Q: The target is the HTH-type transcriptional repressor YtrA from Vibrionaceae: MKIVIDPQDPSPKFKQLMTQIQRKIVAGTLIPGEKLTSVRKLAVELNINPMTISRCYQSMEEDGWLERKRGVGMIVARQGLQGRMENRFEFIEPRLKALIDDAREVGYSKSEVMALVMQYWED

The starting binder is an antibody Fv: VH: QVQLVQSGAEVKKPGASVKVSCKASGYNFLASIINWMRQAPGQGLEWMGWILVADEETKYADKFQGRVTFTLDTSISTAYMELSRLRSDDTAVYYCARQTLKSPQLDYWGQGTLVTVSS VL: DVVMTQSPLSLPVTLGQPASISCRSSQSVLDARRNNFLHWYLQKPGQSPQLLIYKASNRASGVPDRFSGSGSGTDFTLKISRVEAEDVGVYYCMQNLDVPTTFGQGTKLEIK

Predicted complex (target, then binder):
Amino acid sequence: MKIVIDPQDPSPKFKQLMTQIQRKIVAGTLIPGEKLTSVRKLAVELNINPMTISRCYQSMEEDGWLERKRGVGMIVARQGLQGRMENRFEFIEPRLKALIDDAREVGYSKSEVMALVMQYWED
Amino acid sequence: QVQLVQSGAEVKKPGASVKVSCKASGYNFLASIINWMRQAPGQGLEWMGWILVADEETKYADKFQGRVTFTLDTSISTAYMELSRLRSDDTAVYYCARQTLKSPQLDYWGQGTLVTVSS
Amino acid sequence: DVVMTQSPLSLPVTLGQPASISCRSSQSVLDARRNNFLHWYLQKPGQSPQLLIYKASNRASGVPDRFSGSGSGTDFTLKISRVEAEDVGVYYCMQNLDVPTTFGQGTKLEIK
Repeated sequence: MKIVIDPQDPSPKFKQLMTQIQRKIVAGTLIPGEKLTSVRKLAVELNINPMTISRCYQSMEEDGWLERKRGVGMIVARQGLQGRMENRFEFIEPRLKALIDDAREVGYSKSEVMALVMQYWED
Repeated sequence: QVQLVQSGAEVKKPGASVKVSCKASGYNFLASIINWMRQAPGQGLEWMGWILVADEETKYADKFQGRVTFTLDTSISTAYMELSRLRSDDTAVYYCARQTLKSPQLDYWGQGTLVTVSS
Repeated sequence: DVVMTQSPLSLPVTLGQPASISCRSSQSVLDARRNNFLHWYLQKPGQSPQLLIYKASNRASGVPDRFSGSGSGTDFTLKISRVEAEDVGVYYCMQNLDVPTTFGQGTKLEIK
């Protein structure tokens, strides 16, 4: 599981970790039932406090992203196809709305935003 | 107002194919999924599959795999269901229904298209 | 495939009285994020199905508040607090957690 904690990012390490794991689950890079890297091993890999990782995993378990399987550890929670589609939408919708709001504020037209989306989608 | 309007009733012989249309209006067709169901006379509802409009990804119920094809003409906001090698037990009313990208329910249904298969 | 079993299949009701329809799934339709992918539809005579309840308990727009849904996992109930003449038709539960989407057999509600 590849995670990159950016010390220059003003977001807390807890939130950076959570967002990246959520993104991997939504993208299908982490699949339902897949075991996550253990708290201890990930703490060594990222050189961060294992309590930060433990709190992140626990918070994600409480929210239904992860589940604890006895004898295995933390796994990606089982989700049906429709659940994965809902999660994908829930992840992208607020980011898309924020982008649109910012683009309007600085004076982009709808056509200009659509053109940029098409250009960068291919990059 | 969201609306799905389907093509008219059809009478077919066994072994033929039928293509049912479902024209959408009142919403962003590209940001949706069209599900197809059928209902034999006096029977319940049966799911046939869906098509994701933006990228044309399809899912077919195993029972129809190899006989059913979903297609689109996005320039006229229309979905199509084609069922081949028709049998008498394919006699049914066929429905399209909308699912949004946000939520799983089928919130608007077409009026239905009766397909009768008889010799 | 997830088998959806409704009971009763025939439901005669006196106007103004409550009605209750059960739907059981052979497997849980509860997703890990605590959503039940269970929906209720009404097919009035000569009409296409219309959405009543989605995700077990949410009323669709325009549906009277005398309709309510409850349950989780494998056991679900649709209730009508006071049946009106316009409520006549066949009620279906549907699950679509994963493919294939499956429907219950239908419950025909009639006025005595």

How does it sit?

A: All structures and outcomes here are computed, not measured. Numbering is sequential along each chain; binder residues carry VH or VL, and the rest are the target's.

VL Leu97 and VL Asp98 lie along Gly80 to Gln82, and VL Phe37 rests on the adjoining helix. VH Gln99 hydrogen-bonds to Gln82, while VH Leu101 and VH Lys102 cover Phe89. Salt bridges join VL Lys55 to Glu86 and VL Arg33 to Glu90.

Q: The first trial pairs VH K59M with VL F37Q. The lysine grazes Leu81; the phenylalanine covers Gln82, Gly83 and Glu86. How does binding look?

A: Poor; it is predicted to deteriorate, so the start stays. No reliable pose emerges to explain why.

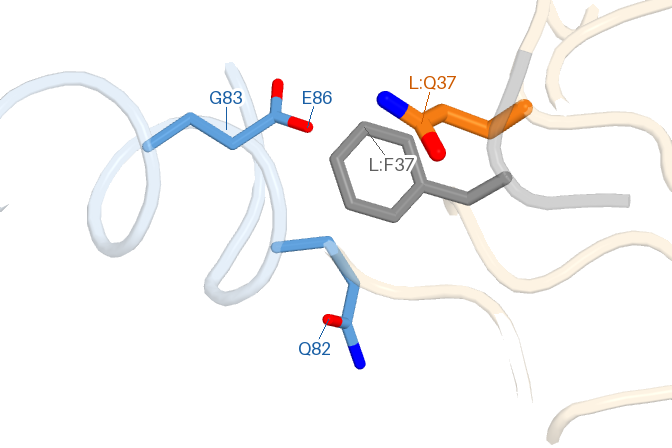
VL F37Q near Gln82, Gly83 and Glu86, with the old side chain gray, the new orange and target residues blue. In every panel, a dashed line is a polar contact in that particular model; the text counts only contacts that most of the models share.

Q: VL Asp31 hydrogen-bonds to the Gly80 backbone. Weaker or stronger with VL D31A?

A: Stronger, as modelled, making this the running best. Alanine sits against Gln79, and neighboring loop residues gain contacts with Glu62, Asp63 and Trp65. Removing a negative charge may let the loop settle beside this acidic patch.

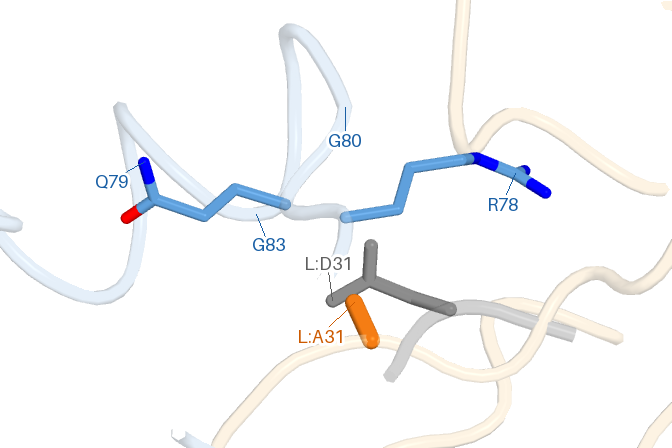
VL D31A near Gln79 and Gly80.

Q: VL F37N and VL L97Q replace the ring on the helix and a leucine that rests on Gly80 and makes backbone bonds to Leu81 and Gln82. The consequence?

A: Decline, and a large one is predicted. The pose is uncertain, though losing two hydrophobic side chains plausibly costs packing.

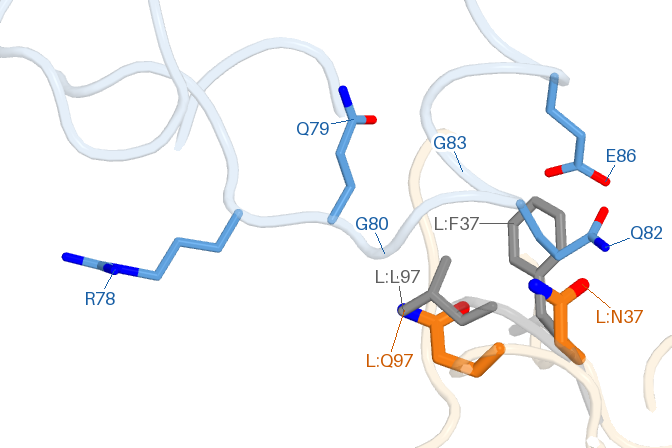
VL F37N and VL L97Q near Gly80, Gln82 and Glu86.

Q: VH Ile33 brushes Met85, and VH Pro104 now only skims Gln82 and Glu86. How do VH I33V and VH P104Q look?

A: Unremarkable, with predicted binding about unchanged; neither is kept. Valine still brushes Met85, and glutamine fits closer against Gln82 and Glu86, without evident net benefit.

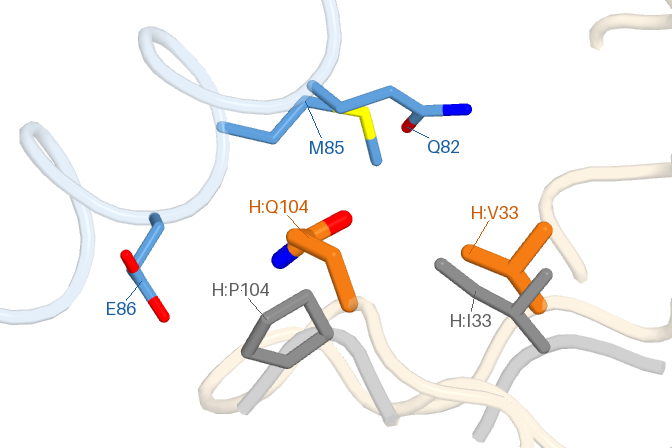
VH I33V and VH P104Q near Gln82, Met85 and Glu86.

Q: VL F37G and VL L97Y again replace the ring on the helix and the leucine on Gly80. Weaker or stronger?

A: Far weaker, by prediction. Tyrosine adds hydrogen bonds along Arg78 to Gly80, but glycine holds no stable contact, and VL Ala31 and VL Asp98 lose contacts. The missing ring may outweigh the added bonds.

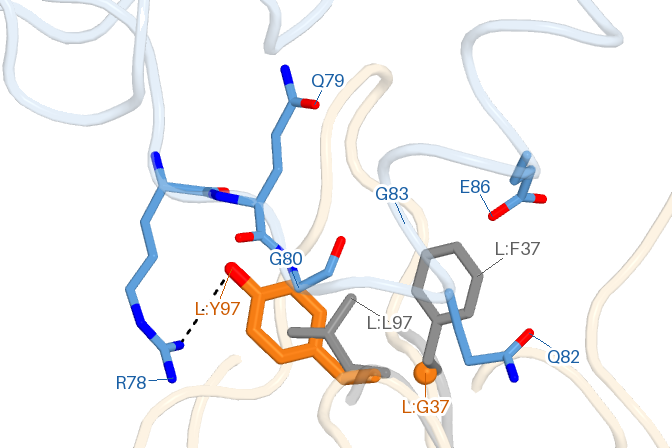
VL F37G and VL L97Y near Arg78, Gly80 and Glu86.

Q: VH P104S replaces the proline skimming Gln82 and Glu86, and VL N35K an asparagine hydrogen-bonded to Glu86. In a word?

A: Improvement is predicted, and both join the running best. Serine meets Gln82 and bonds to Glu86 through backbone and side chain; lysine bridges Glu86 and Glu90. Both seem suited to this acidic face, though their contributions aren't separated.

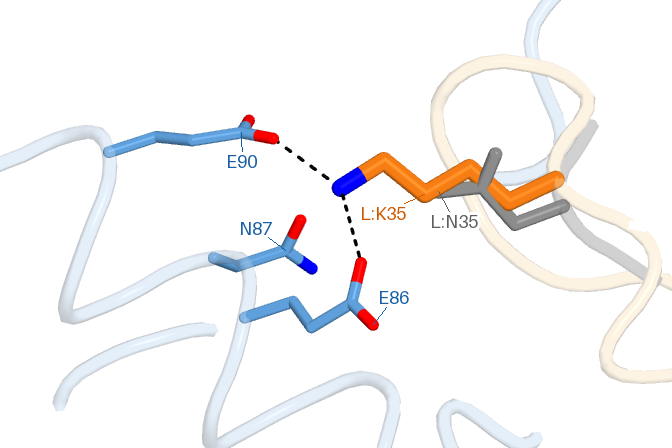
VL N35K near Glu86, Asn87 and Glu90.

Q: How does VH Q99H with VL F37Q look, changing Gln82's hydrogen-bond partner and the ring on the helix?

A: Poor; computed binding falls. Histidine hardly reaches Gln82, and the new glutamine bonds to Glu86, probably too little to replace the lost bond and packing. VL Arg33 also loses its salt bridge.

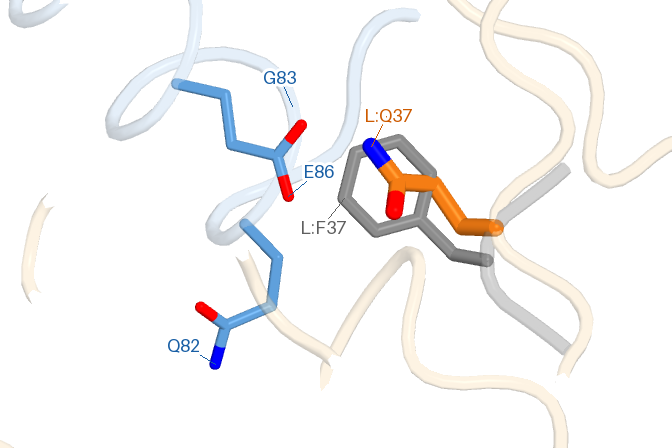
VL F37Q near Gln82, Gly83 and Glu86.

Q: VH Lys102 lies on Phe89 and pairs with Glu93; VL Asn96 grazes Gln82. Weaker or stronger with VH K102M and VL N96S?

A: Weaker, in the model. Serine still grazes Gln82 and methionine keeps Phe89, but the salt bridge goes and VH Leu101 leaves Phe89, which may explain the drop.

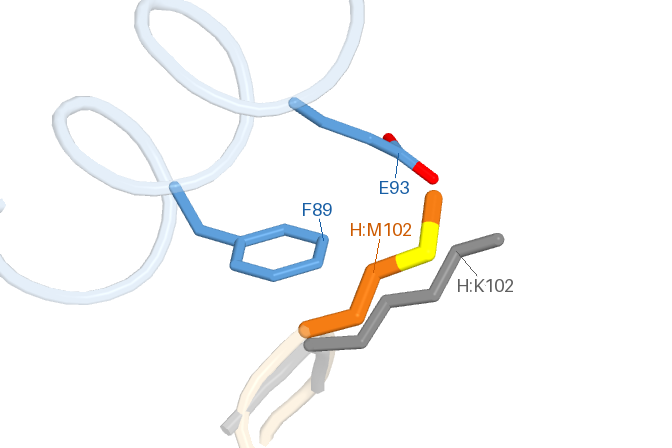
VH K102M near Phe89 and Glu93.

Q: VH Ile33 brushes Met85, and VL Ala32 lightly touches Asp63 to Trp65, Gln79 and Asn87. A verdict on VH I33F with VL A32R?

A: Decline, as computed. Phenylalanine presses on Met85 and arginine on Trp65 and Gln79, but VL Arg33 loses Trp65. The adjacent arginines may compete for room.

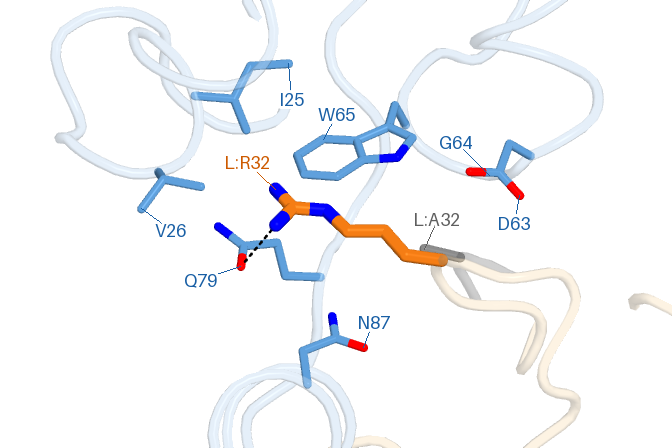
VL A32R near Trp65, Gln79 and Asn87.

Q: VH K59I changes the lysine grazing Leu81, and VL A32H that same loosely placed alanine. How do they look?

A: Unremarkable; expected binding is about level, so the running best stands. Isoleucine only grazes Leu81. Histidine meets Trp65 and Gln79 and bonds to Arg78 and Asn87, so the contacts don't explain the tie.

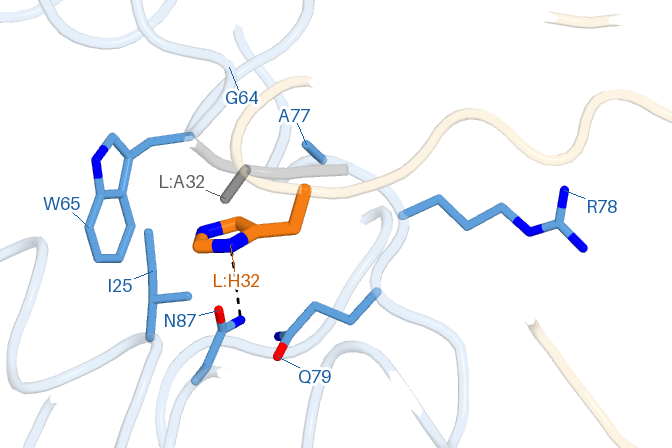
VL A32H near Trp65, Arg78 and Asn87.

Q: VL A32L changes that alanine, and VL R33K an arginine engaging Trp65, Glu90 and the Asp63 backbone. Weaker or stronger?

A: Stronger by prediction, and both carry forward. Leucine nestles against Ile25, Trp65, Ala77 and Gln79, with a backbone bond to Arg78. Lysine keeps Trp65 and Glu90, shifting its backbone bond to Gly64. Either added packing or a better-fitting cation could be responsible.

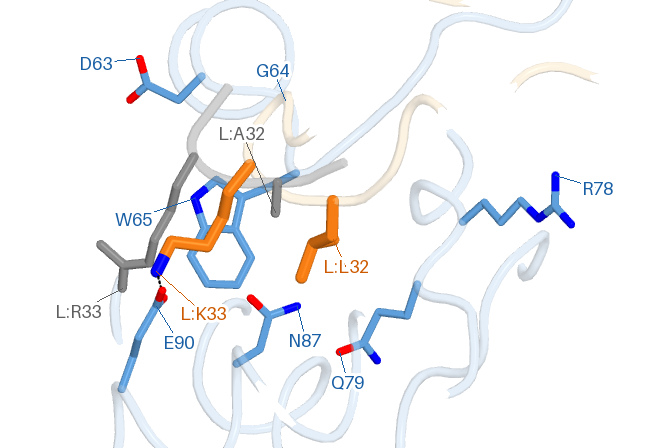
VL A32L and VL R33K near Gly64, Trp65 and Glu90.

Q: VH Ser104 touches Gln82 and hydrogen-bonds to Glu86. VH S104K?

A: Decline, predicted to be steep. Lysine finds no lasting contact. Despite the nearby acid, this spot apparently has no place for a long, charged side chain.

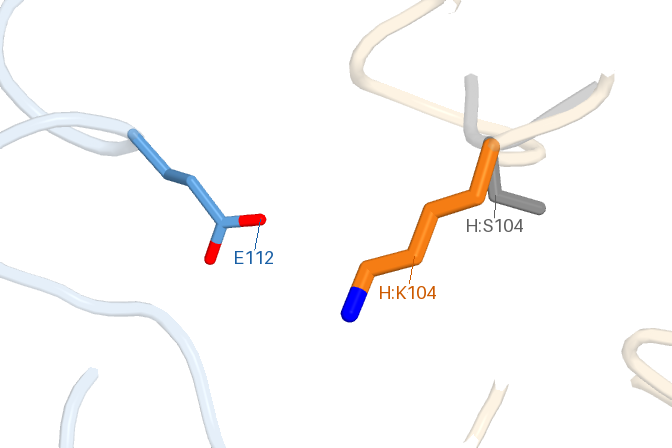
VH S104K with Glu112, the old binder laid onto the new pose.

Q: VL L32S replaces the leucine against Ile25 and Trp65, and VL L97F the one against Arg78 and Gly80. How does binding look?

A: Essentially unchanged in the model, so neither is kept. Serine retains Trp65 and bonds to Gln79 and Asn87, while phenylalanine adds Gln79. These gains may just offset the lost leucine packing.

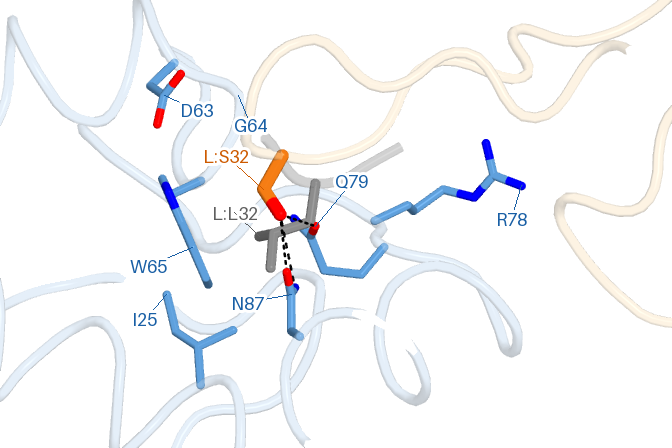
VL L32S near Ile25, Trp65, Gln79 and Asn87.

Q: VL Ala31 rests on Gln79, and VL Val99 skims Leu81. Weaker or stronger with VL A31Y and VL V99I?

A: Weaker, as predicted. Tyrosine adds bonds to Gly83 and Asn87, and isoleucine settles on Leu81, yet VL Leu32 loses Ile25 and Ala77. The bulky ring may displace the loop.

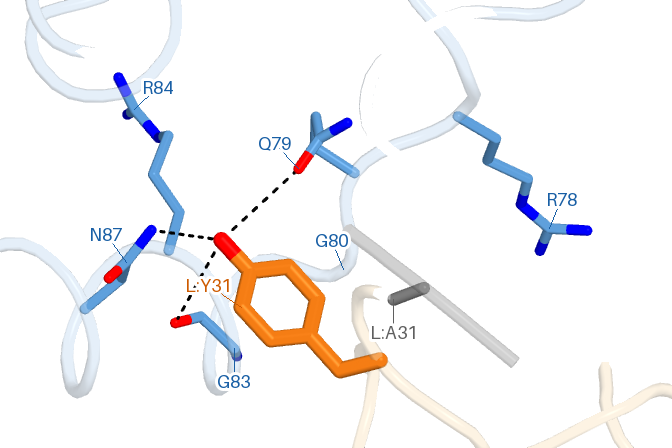
VL A31Y near Gln79, Gly83 and Asn87.

Q: VL L32A and VL L97F replace the leucines on Trp65 and Gly80, respectively. In a word?

A: Improvement, as computed, giving a new running best. Alanine keeps Trp65 and bonds through its backbone to Gln79. Phenylalanine spans Arg78 to Gly80, preserving the backbone bonds to Leu81 and Gln82. Only VL position 32 differs from the trial with VL L32S, so alanine beats serine here, perhaps because a nonpolar group better suits Trp65.

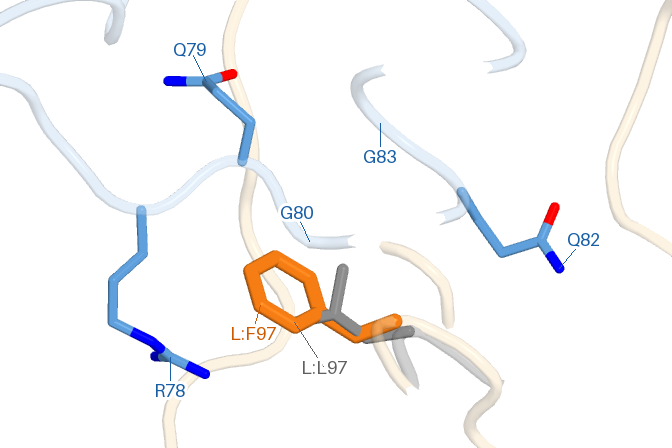
VL L97F near Arg78, Gln79 and Gly80.

Q: VL Leu30 brushes Arg78, and VL Lys55 leans on Glu86 in a salt bridge. How do VL L30E and VL K55N look?

A: Poor; modelled binding deteriorates. Glutamate merely brushes Arg78, asparagine has no steady partner, and VL Lys35 loses a bond to Asn87. The broken salt bridge is a likely cause.

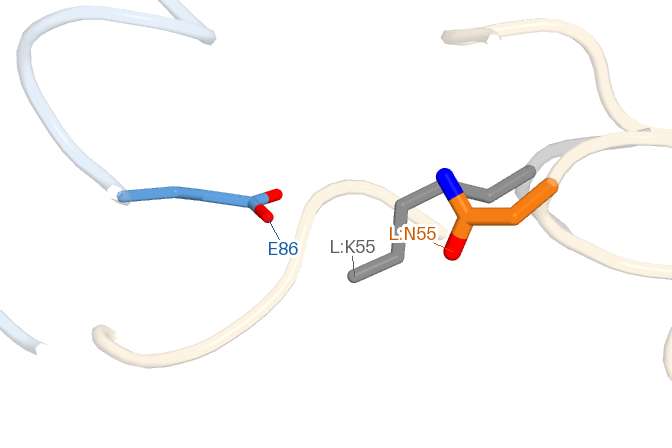
VL K55N near Glu86.

Q: VH Q99G and VL A31G remove the side chains bonding to Gln82 and resting on Gln79. Weaker or stronger?

A: Weaker is the prediction. VH Gly99 makes no stable contact, and VL Gly31 only grazes Asp63. Lost contacts and looser loops could both contribute.

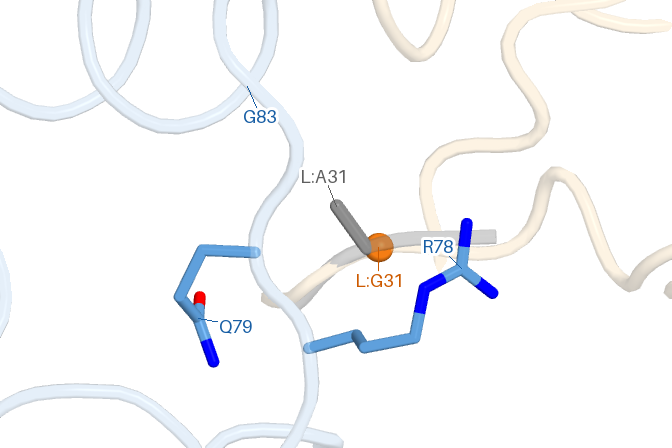
VL A31G near Arg78, Gln79 and Gly83.

Q: Which design is best overall?

A: The one carrying VH P104S with VL D31A, R33K, N35K and L97F; VL position 32 is back to alanine. It is predicted to bind far better than the start, with a confidently modelled interface.

Its sequence is: VH: QVQLVQSGAEVKKPGASVKVSCKASGYNFLASIINWMRQAPGQGLEWMGWILVADEETKYADKFQGRVTFTLDTSISTAYMELSRLRSDDTAVYYCARQTLKSSQLDYWGQGTLVTVSS VL: DVVMTQSPLSLPVTLGQPASISCRSSQSVLAAKRKNFLHWYLQKPGQSPQLLIYKASNRASGVPDRFSGSGSGTDFTLKISRVEAEDVGVYYCMQNFDVPTTFGQGTKLEIK

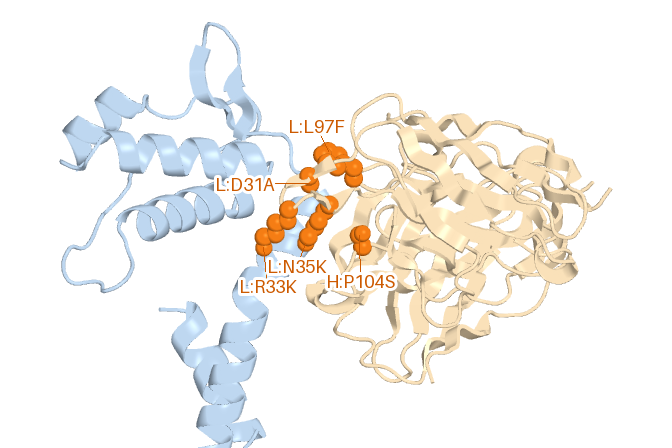
The final complex, with the target pale blue, the binder pale orange and side chains that differ from the start as orange spheres.

Q: What does this target want from a binder?

A: The predictions favor lysines and small hydrogen-bond donors facing the acidic helix: VL Lys33, VL Lys35 and VL Lys55 around Glu86 and Glu90, VH Lys102 at Glu93, and VH Ser103 and VH Ser104 at Glu86. They also favor hydrophobic cover, with VL Phe37 over Gly83, VL Phe97 along Arg78 to Gly80 and VH Leu101 on Phe89. VH Gln99 supplies a hydrogen bond to Gln82, and alanines suit VL positions 31 and 32, beside Gln79 and Trp65.

They argue most directly against aspartate at VL position 31 and lysine at VH position 104. Paired mutations also caution against replacing VL Phe37 or VH Gln99, or giving up salt bridges. Added bulk often brings more contacts without better predicted binding.